Engineer: The target is an (S)-ureidoglycine aminohydrolase cupin domain-containing protein from Pseudomonadota.

Target sequence: MKTRIWSGASSAPPLPIAETNASKNEDQTMTITAFGKYTAPKSTPITADLDGWKPVAGTPSMKTWIENKTADGKFLTGFWEAMPGTYHVTYKADELIHLFEGKVTLTEDGTGKTAQFSAGDSFQIDAGFVGTWKTEERIRKIFAIRIA

Starting binder sequence: DEDDDDADDSPYSSQYIHMMLIDMVVAANNSDGGDEEEVLEEIEVMNQYMRQVNAVVYAPPSSGLTEEQKRQLRREIARRARELRREFLRRRQ

Structure prediction before any mutation:
Amino acid sequence: MKTRIWSGASSAPPLPIAETNASKNEDQTMTITAFGKYTAPKSTPITADLDGWKPVAGTPSMKTWIENKTADGKFLTGFWEAMPGTYHVTYKADELIHLFEGKVTLTEDGTGKTAQFSAGDSFQIDAGFVGTWKTEERIRKIFAIRIA
Amino acid sequence: DEDDDDADDSPYSSQYIHMMLIDMVVAANNSDGGDEEEVLEEIEVMNQYMRQVNAVVYAPPSSGLTEEQKRQLRREIARRARELRREFLRRRQ
């Protein structure tokens, strides 16, 4: 588990970065990534539907801003927006979510169990979830994805 | 398990194509670009490759596509995506 002790320590990168390219690339020296405000992400978004997301009702769409990816590629963080509509989803990774705006109803295949979340809620979806993601009101969220 | 179908679970899976698009947008975020139009155009091409693989993965039975045909289409899309990603990242080295 990568802890915030590593990201919070002021001297956390004195050896790895300093030893390889400390004086050459000022863009690569910080271990802190600022995302800015969710209402105006600065990065270039992915506009295609993400892997595992199948449209099944309405005309859903999404935008994904990957604001940071760790060097090993296993931890992705950023912003996401979705318009009303329904996807069938297959989760292959764990995802922590906080909703800034919107409303979602999740329904698990097989069990039919539902959960509903709205602006201000936080929740986590574990790898192995298979079900529907119904965006009821336009969603804007921050997310963190751990890839096994 | 989802990583173990045939060759599709290695560099040709839909998950792998998605990761290539992530690599490109991350690289674009780190770039000081005087060629922002070219960056955006190439990222749009990768978005289209991802849309194409989604269309193949979710093609209905009425499409007439066999599983072998779907696999071949995914392999071709992945080959093109890998080539674009490699060139994109190399130019930003």
């Amino acid at each position: 588990m990568k802890t915030r002790i590593w990201s919070g320590a002021s001297s956390a990168p004195p050896l790895p970065i300093a030893e390889t390219n400390a004086s050459k690339n000022e863009d690569q020296t910080m271990t802190i990534t600022a995302f800015g405000k969710y209402t105006a992400p600065k990065s270039t978004p992915i506009t295609a539907d993400l892997d595992g997301w199948k449209p099944v009702a309405g005309t859903p769409s999404m935008k994904t801003w990957i604001e940071n990816k760790t060097a090993d590629g296993k931890f992705l963080t950023g912003f996401w927006e979705a318009m009303p509509g329904t996807y069938h989803v297959t989760y292959k990774a764990d995802e922590l979510i906080h909703l800034f705006e919107g409303k979602v109803t999740l329904t698990e295949d097989g069990t039919g169990k539902t959960a509903q979340f709205s602006a201000g809620d936080s929740f986590q979806i574990d790898a192995g979830f298979v079900g529907t993601w119904k965006t009821e009101e336009r969603i804007r969220k921050i997310f963190a994805i751990r890839i096994a | 398990d989802e990583d173990d179908d045939d060759a599709d679970d290695s560099p040709y899976s839909s998950q792998y194509i998605h990761m290539m698009l992530i690599d490109m947008v991350v690289a674009a975020n780190n770039s000081d670009g005087g060629d922002e139009e070219e960056v955006l155009e190439e990222i749009e091409v990768m978005n289209q490759y991802m849309r194409q693989v989604n269309a193949v993965v979710y093609a209905p039975p009425s499409s007439g596509l066999t599983e072998e045909q779907k696999r071949q289409l995914r392999r071709e899309i992945a080959r093109r995506a890998r080539e674009l990603r490699r060139e994109f990242l190399r130019r930003r080295q």

Every structure and binding outcome discussed here is a computed prediction, and none has been measured.

Does putting asparagine in place of the binder's Arg51 improve predicted binding?

Analyst: No, it's predicted to be roughly neutral, so the incumbent stays as it is. Arg51 sits on the binder's second helix, where its side chain hydrogen-bonds to the target's Thr47, both backbone and side chain, and rests against Thr47 and Ala48. The shorter Asn51 keeps only the Ala48 contact. Arg51 has no acidic partner on the target, which may be why losing its charge costs so little.

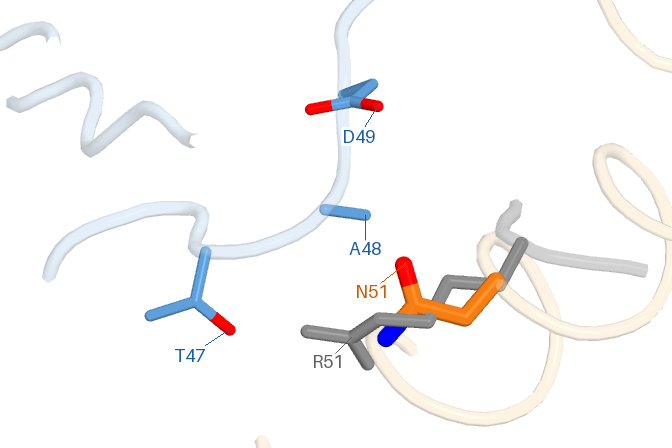
Asparagine in place of the binder's Arg51, near target residues Thr47, Ala48 and Asp49; the old side chain is gray, the new one orange and the target's residues blue. Each close-up shows one of several predicted models, with close polar atoms joined by dashes; the text counts only contacts that most of the models share.

Engineer: At the same position, tell me what lysine in place of Arg51 does to affinity for the target.

Analyst: It is predicted to leave it unchanged, and the incumbent is kept. Lys51 still hydrogen-bonds to the side chain of the target's Thr47 and touches Thr47 and Ala48, but the bond to Thr47's backbone is gone. The pose shifts a little, and the binder's Val25 loses its contact with the target's Ile46. Lysine is also long and positively charged, so it probably stands in for arginine well enough.

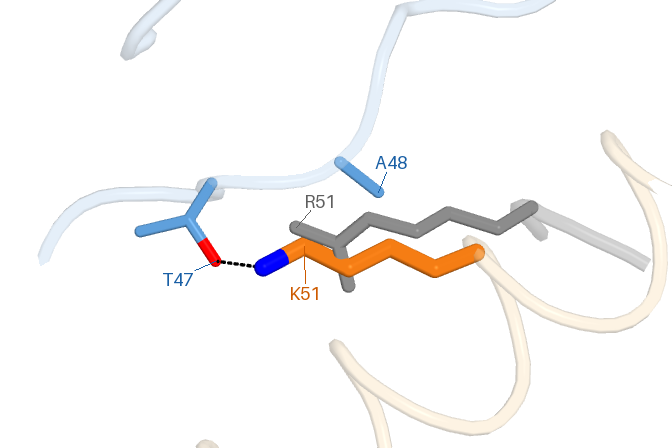
Lysine in place of the binder's Arg51, with target residues Thr47 and Ala48.

Engineer: Now the first helix. Assume tryptophan goes in place of Val26. Is binding predicted to drop?

Analyst: No, it's predicted to stay level, and the incumbent is unchanged. Val26 is a small hydrophobic residue lying against the target's Ile66 and Lys69. In a slightly shifted pose, Trp26 touches Glu67, Asn68 and Lys69 instead. The larger ring system reaches more residues but gives up the greasy Ile66 for more polar neighbours, which may be why the extra size brings no predicted gain.

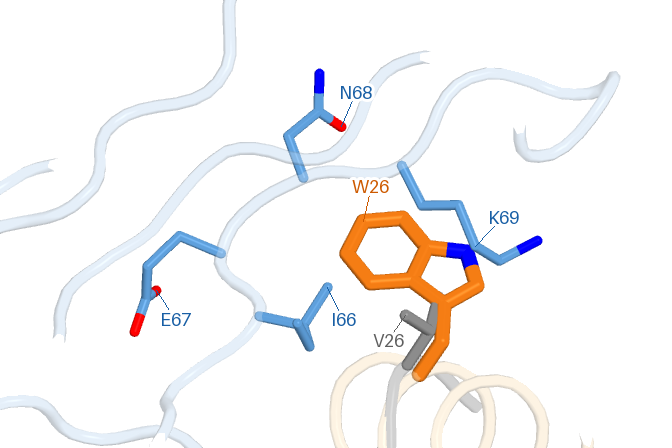
Tryptophan in place of the binder's Val26, with target residues Ile66, Glu67, Asn68 and Lys69.

Engineer: Back on the second helix, does the variant with glutamine in place of Asn47 bind more tightly than the incumbent?

Analyst: No, just as tightly, by prediction, so Asn47 stays. Its side chain hydrogen-bonds to the backbone of the target's Thr47 and Ala48 and rests on Thr47. Gln47 keeps all of that and adds bonds to the backbone of Pro45 and the side chain of Thr47, plus contact with Ile46. The pose moves, though: the binder's Gln15 gains a hydrogen bond to the target's Lys92, while Arg51 loses its bond to the backbone of Thr47. The added bonds don't show up as a predicted gain, and the contacts alone don't say why.

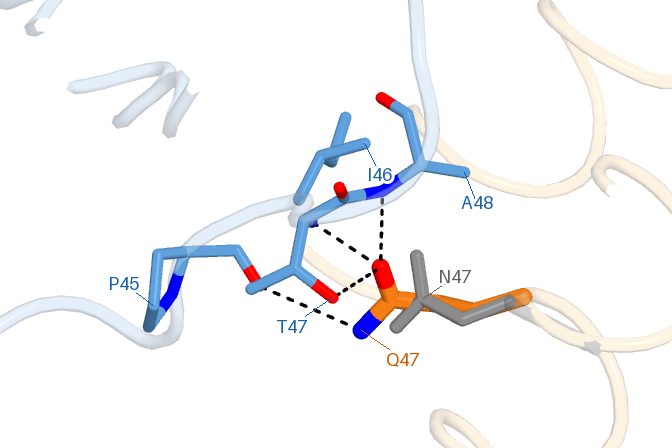
Glutamine in place of the binder's Asn47, the old binder laid onto the new pose, with target residues Pro45, Ile46, Thr47 and Ala48.

Engineer: Up, down or flat: how does arginine in place of Asn47 affect binding?

Analyst: Down, and by a large margin in the predictions; the incumbent stands. The model places the binder differently on the target. Arg47 now forms a salt bridge with the target's Asp109 and hydrogen bonds to Thr132 and the backbone of Thr107, all away from the loop that Asn47 contacts. A long, charged side chain probably doesn't suit the original spot, and the new salt bridge doesn't rescue the prediction.

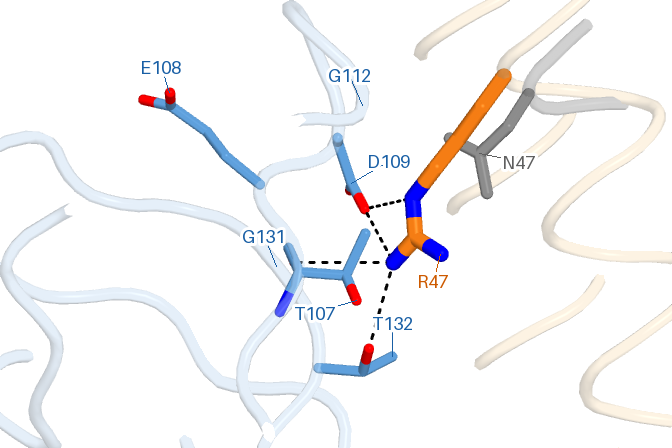
Arginine in place of the binder's Asn47, the old binder laid onto the new pose, with target residues including Thr107, Asp109 and Thr132.

Engineer: Does leucine in place of Met50 gain or lose affinity relative to the incumbent?

Analyst: Neither, by prediction, so Met50 remains. It sits on the second helix against the target's Ala48 and Asp51. Leu50 keeps Ala48 but not Asp51, which the binder's Gln15 now touches as the pose shifts. Both side chains are flexible, hydrophobic and similar in size, which likely explains the level result.

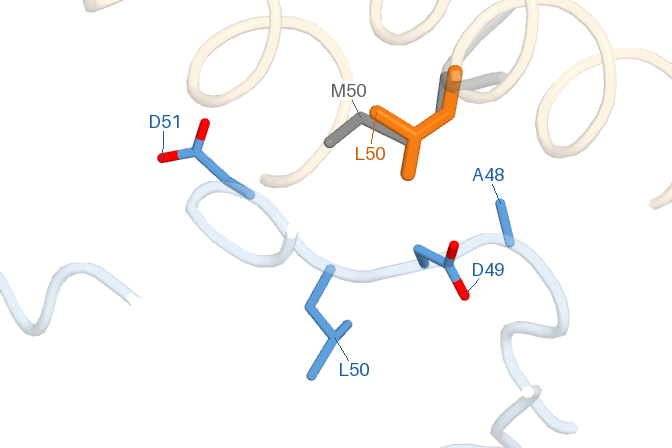
Leucine in place of the binder's Met50, with target residues Ala48, Asp49, Leu50 and Asp51.

Engineer: Does tryptophan in place of Leu21, on the first helix, improve binding to the target?

Analyst: No, it's predicted to be roughly neutral, and Leu21 is kept. Leu21 lies against the target's Ile46, whereas Trp21 has no steady target contact. In the shifted pose the binder's Ile22 and Met50 touch Ile46 instead. Asn29 picks up Thr44 but loses its bond to the backbone of Ile66, and Met50 leaves Asp51. These neighbours may be making up for the lost leucine contact.

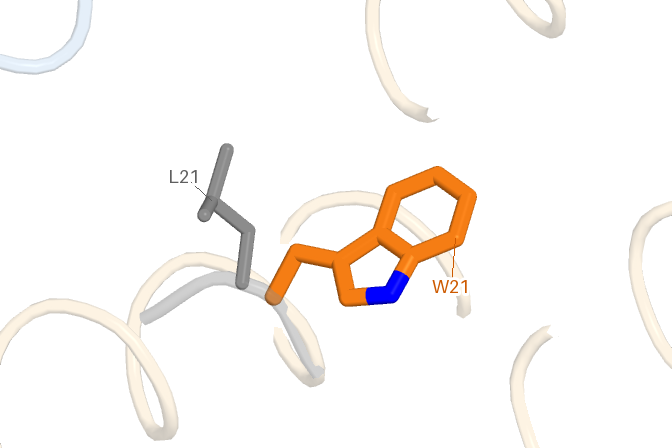
Tryptophan in place of the binder's Leu21, the old binder laid onto the new pose; no target residue is close enough to be drawn.

Engineer: Tell me what threonine in place of Asn47 does to affinity.

Analyst: The prediction is that it leaves it unchanged, so the incumbent keeps Asn47. Thr47 on the binder gives up the hydrogen bonds to the target's Thr47 and Ala48 and touches only Ala48, in a slightly shifted pose. Like asparagine, it is small, polar and uncharged, so it probably fits the same space without strain.

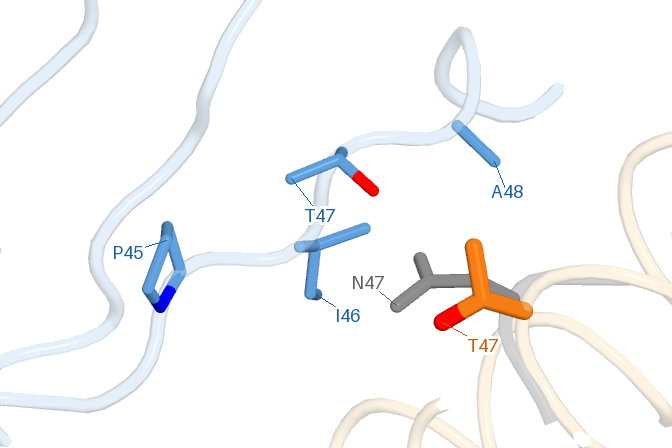
Threonine in place of the binder's Asn47, with target residues Pro45, Ile46, Thr47 and Ala48.

Engineer: Assume phenylalanine replaces Met50. Is binding predicted to drop?

Analyst: Yes, predicted to drop, and heavily; Met50 stays. On paper the contacts look fuller: Phe50 touches the target's Ala48, Leu50 and Asp51, where Met50 has only Ala48 and Asp51. So the contact list doesn't explain the fall. A stiff aromatic ring may fit less easily here than flexible methionine or leucine.

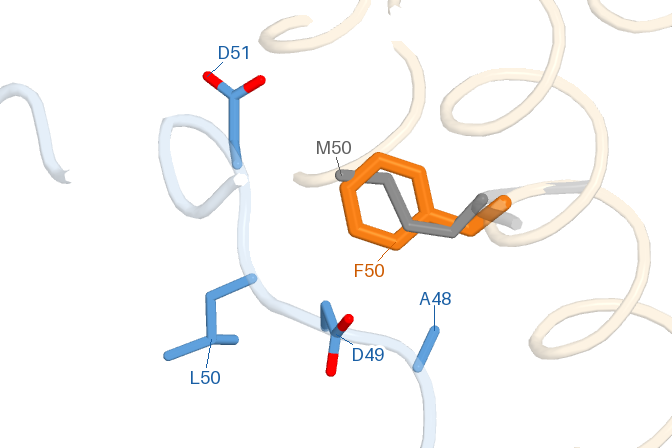
Phenylalanine in place of the binder's Met50, with target residues Ala48, Asp49, Leu50 and Asp51.

Engineer: Does the variant with phenylalanine in place of Asn47 bind more tightly than the incumbent?

Analyst: No, far less tightly, by prediction, and Asn47 is retained. The model can't settle on a reliable placement for this variant, so there are no new contacts worth reading. Phenylalanine can't replace asparagine's side-chain hydrogen bonds, and its bulky, greasy ring is probably a poor match for a spot lined with polar backbone.

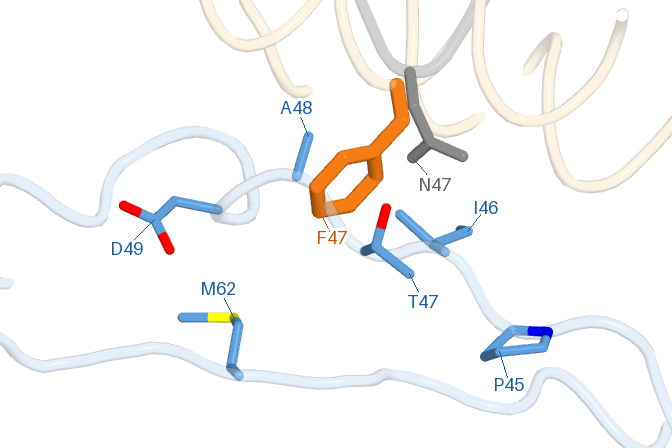
Phenylalanine in place of the binder's Asn47, the variant laid onto the earlier design's pose, with target residues including Ile46, Thr47 and Ala48.

Engineer: Up, down or flat: what does phenylalanine in place of His18, on the first helix, do to binding?

Analyst: Up, by prediction, so this variant becomes the new incumbent and Phe18 is carried forward. His18 rests on the target's Leu50 and Asp51. Phe18 keeps both and adds Ile46 as the pose shifts. Phenylalanine is more hydrophobic than histidine, which likely suits Ile46 and Leu50.

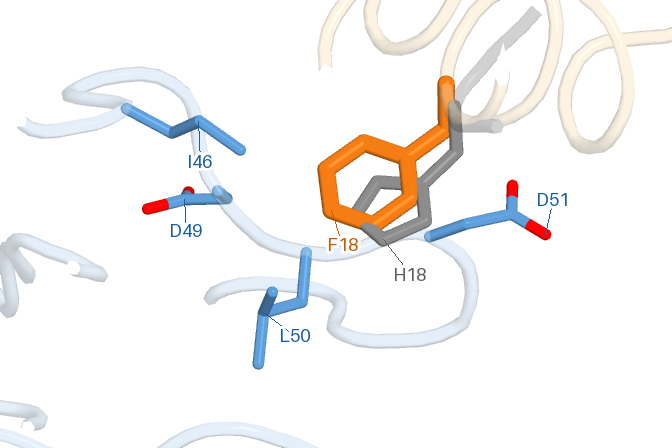
Phenylalanine in place of the binder's His18, with target residues Ile46, Asp49, Leu50 and Asp51.

Engineer: With Phe18 in place, does glutamine instead of Ser14 gain or lose affinity?

Analyst: Neither, by prediction; the incumbent keeps Ser14. Ser14, near the start of the first helix, hydrogen-bonds to the target's Asp51. The longer Gln14 has only marginal contact with Asp51. On the second helix, Met50 also loses Asp51, and Asn54 loses its bond to the backbone of Asp49. Why those losses carry no predicted cost isn't clear from the contacts.

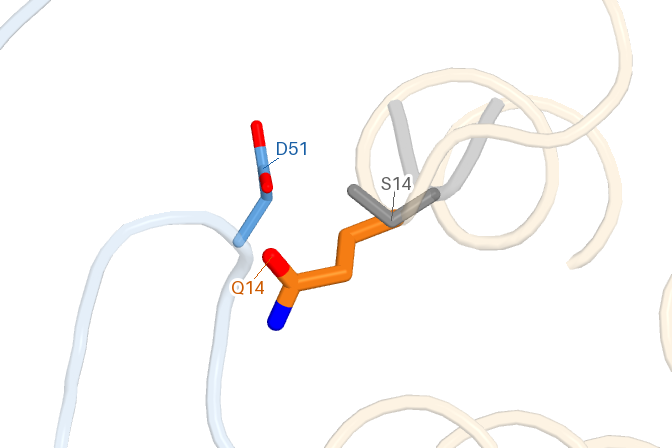
Glutamine in place of the binder's Ser14, with target residue Asp51.

Engineer: Does glutamine in place of Glu76, on the third helix, improve binding?

Analyst: No, it's predicted to be roughly neutral, and Glu76 stays. Neither side chain steadily touches the target, though the pose shifts slightly. Removing a negative charge this far from the contacts would be expected to matter little.

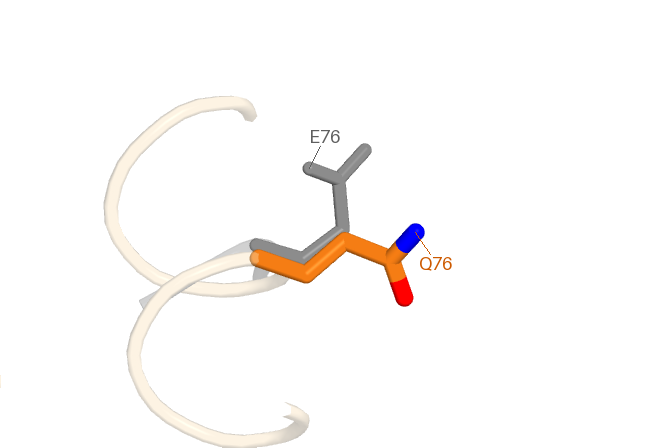
Glutamine in place of the binder's Glu76; no target residue is close enough to be drawn.

Engineer: Tell me what arginine in place of Glu41, on the second helix, does to affinity.

Analyst: It leaves it unchanged, according to the predictions, so Glu41 remains. This swaps a negative charge for a positive one, but neither side chain has a steady target contact, which probably accounts for the level result.

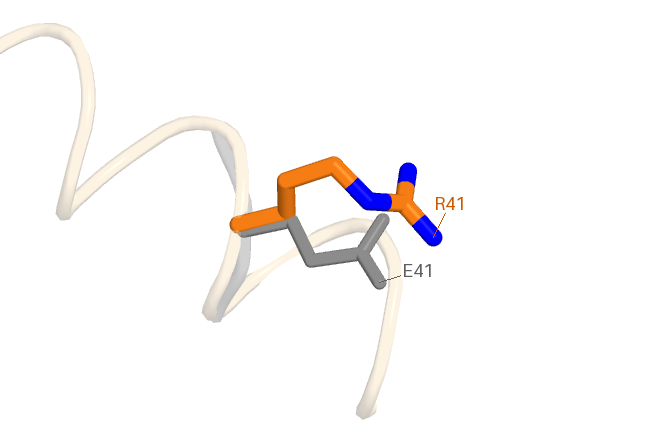
Arginine in place of the binder's Glu41, the old binder laid onto the new pose; no target residue is close enough to be drawn.

Engineer: Assume glutamate replaces Asn47. Is binding predicted to drop?

Analyst: Yes, and the predicted drop is large; the incumbent holds. Glu47 still hydrogen-bonds to the target's Thr47 and touches Ile46, Thr47 and Ala48. Elsewhere, Gln15 gains contact with Asp51, while Phe18 and Met50 lose it and Val25 leaves Ile66. Glutamine, nearly the same size, holds level in the earlier background, so the negative charge is the likely problem.

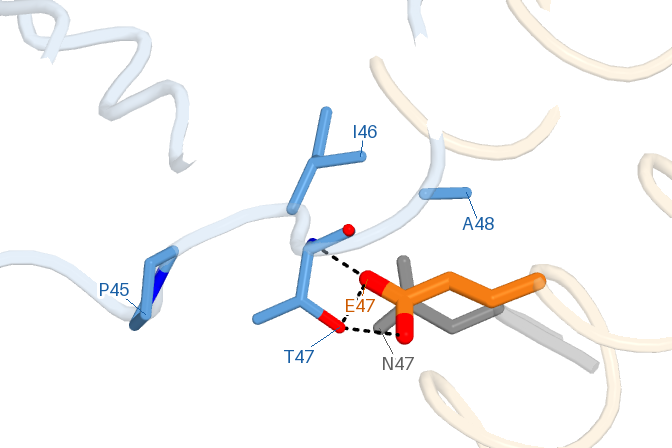
Glutamate in place of the binder's Asn47, with target residues Pro45, Ile46, Thr47 and Ala48.

Engineer: Next door, does the variant with glutamate in place of Gln48 bind more tightly than the incumbent?

Analyst: Yes, more tightly, by prediction, so Glu48 joins Phe18 in the new incumbent. Neither Gln48 nor Glu48 steadily touches the target, so any benefit must be indirect. In the shifted pose, the binder's Asp8 forms a salt bridge with the target's Lys92, Met19 reaches Ile147 and Asn29 touches Thr44. Against that, Leu21 loses Ile46, Val25 loses Ile66 and Asn29 loses its bond to the backbone of Ile66. The new salt bridge may help, but the contacts don't show how Glu48 brings it about.

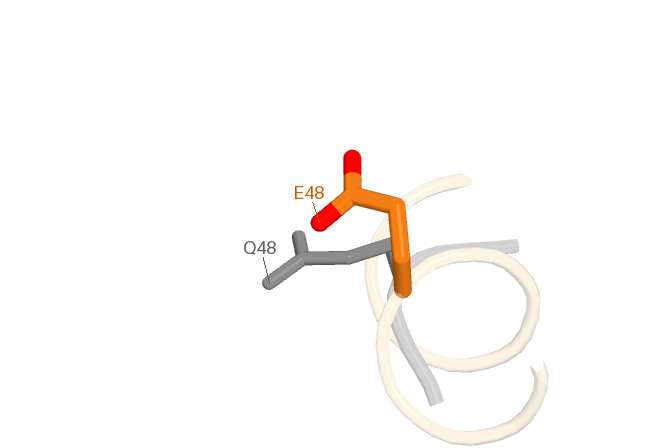
Glutamate in place of the binder's Gln48, the old binder laid onto the new pose; no target residue is close enough to be drawn.

Engineer: That completes the changes. Which design is best overall?

Analyst: The current incumbent, which differs from the start by Phe18 and Glu48 and is predicted to bind better than it.

Final binder sequence: DEDDDDADDSPYSSQYIFMMLIDMVVAANNSDGGDEEEVLEEIEVMNEYMRQVNAVVYAPPSSGLTEEQKRQLRREIARRARELRREFLRRRQ

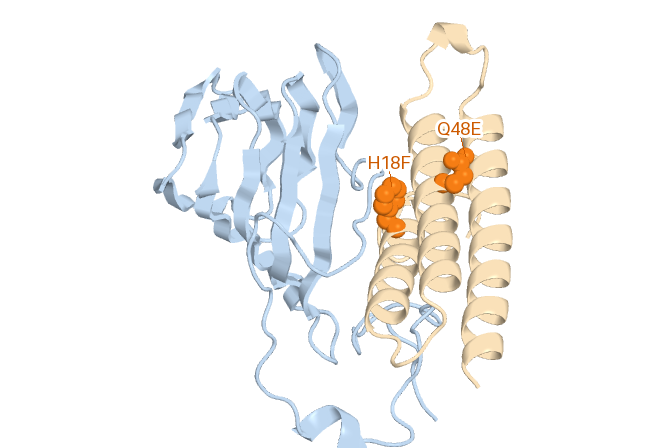
The whole final complex, target pale blue and binder pale orange, with the side chains that differ from the start, Phe18 and Glu48, as orange spheres.

Engineer: So what does this target want from a binder?

Analyst: The predictions favor two helices gripping the target's loop from Ser43 to Asp51. On the first, position 18 does better with a hydrophobic aromatic ring than with histidine, against Leu50 and Asp51. Val25 and Val26 supply smaller hydrophobic contacts to Ile46 and Ile66, and tryptophan at 26 adds nothing. Acidic Asp23 and Asp8 pair with the target's Lys69 and Lys92, although neither was varied.

On the second helix, position 47 is the most sensitive one tested. It accepts uncharged polar side chains (asparagine, glutamine, threonine); avoid arginine, glutamate and phenylalanine there. Position 50 wants a flexible hydrophobic side chain, methionine or leucine, and not phenylalanine. Position 51 is forgiving: arginine, lysine and asparagine come out level.

Two cautions follow. More contacts don't guarantee a better prediction, as phenylalanine at 50 and glutamate at 47 show. And a residue that doesn't touch the target can still matter, as Glu48 does, for reasons these models leave open.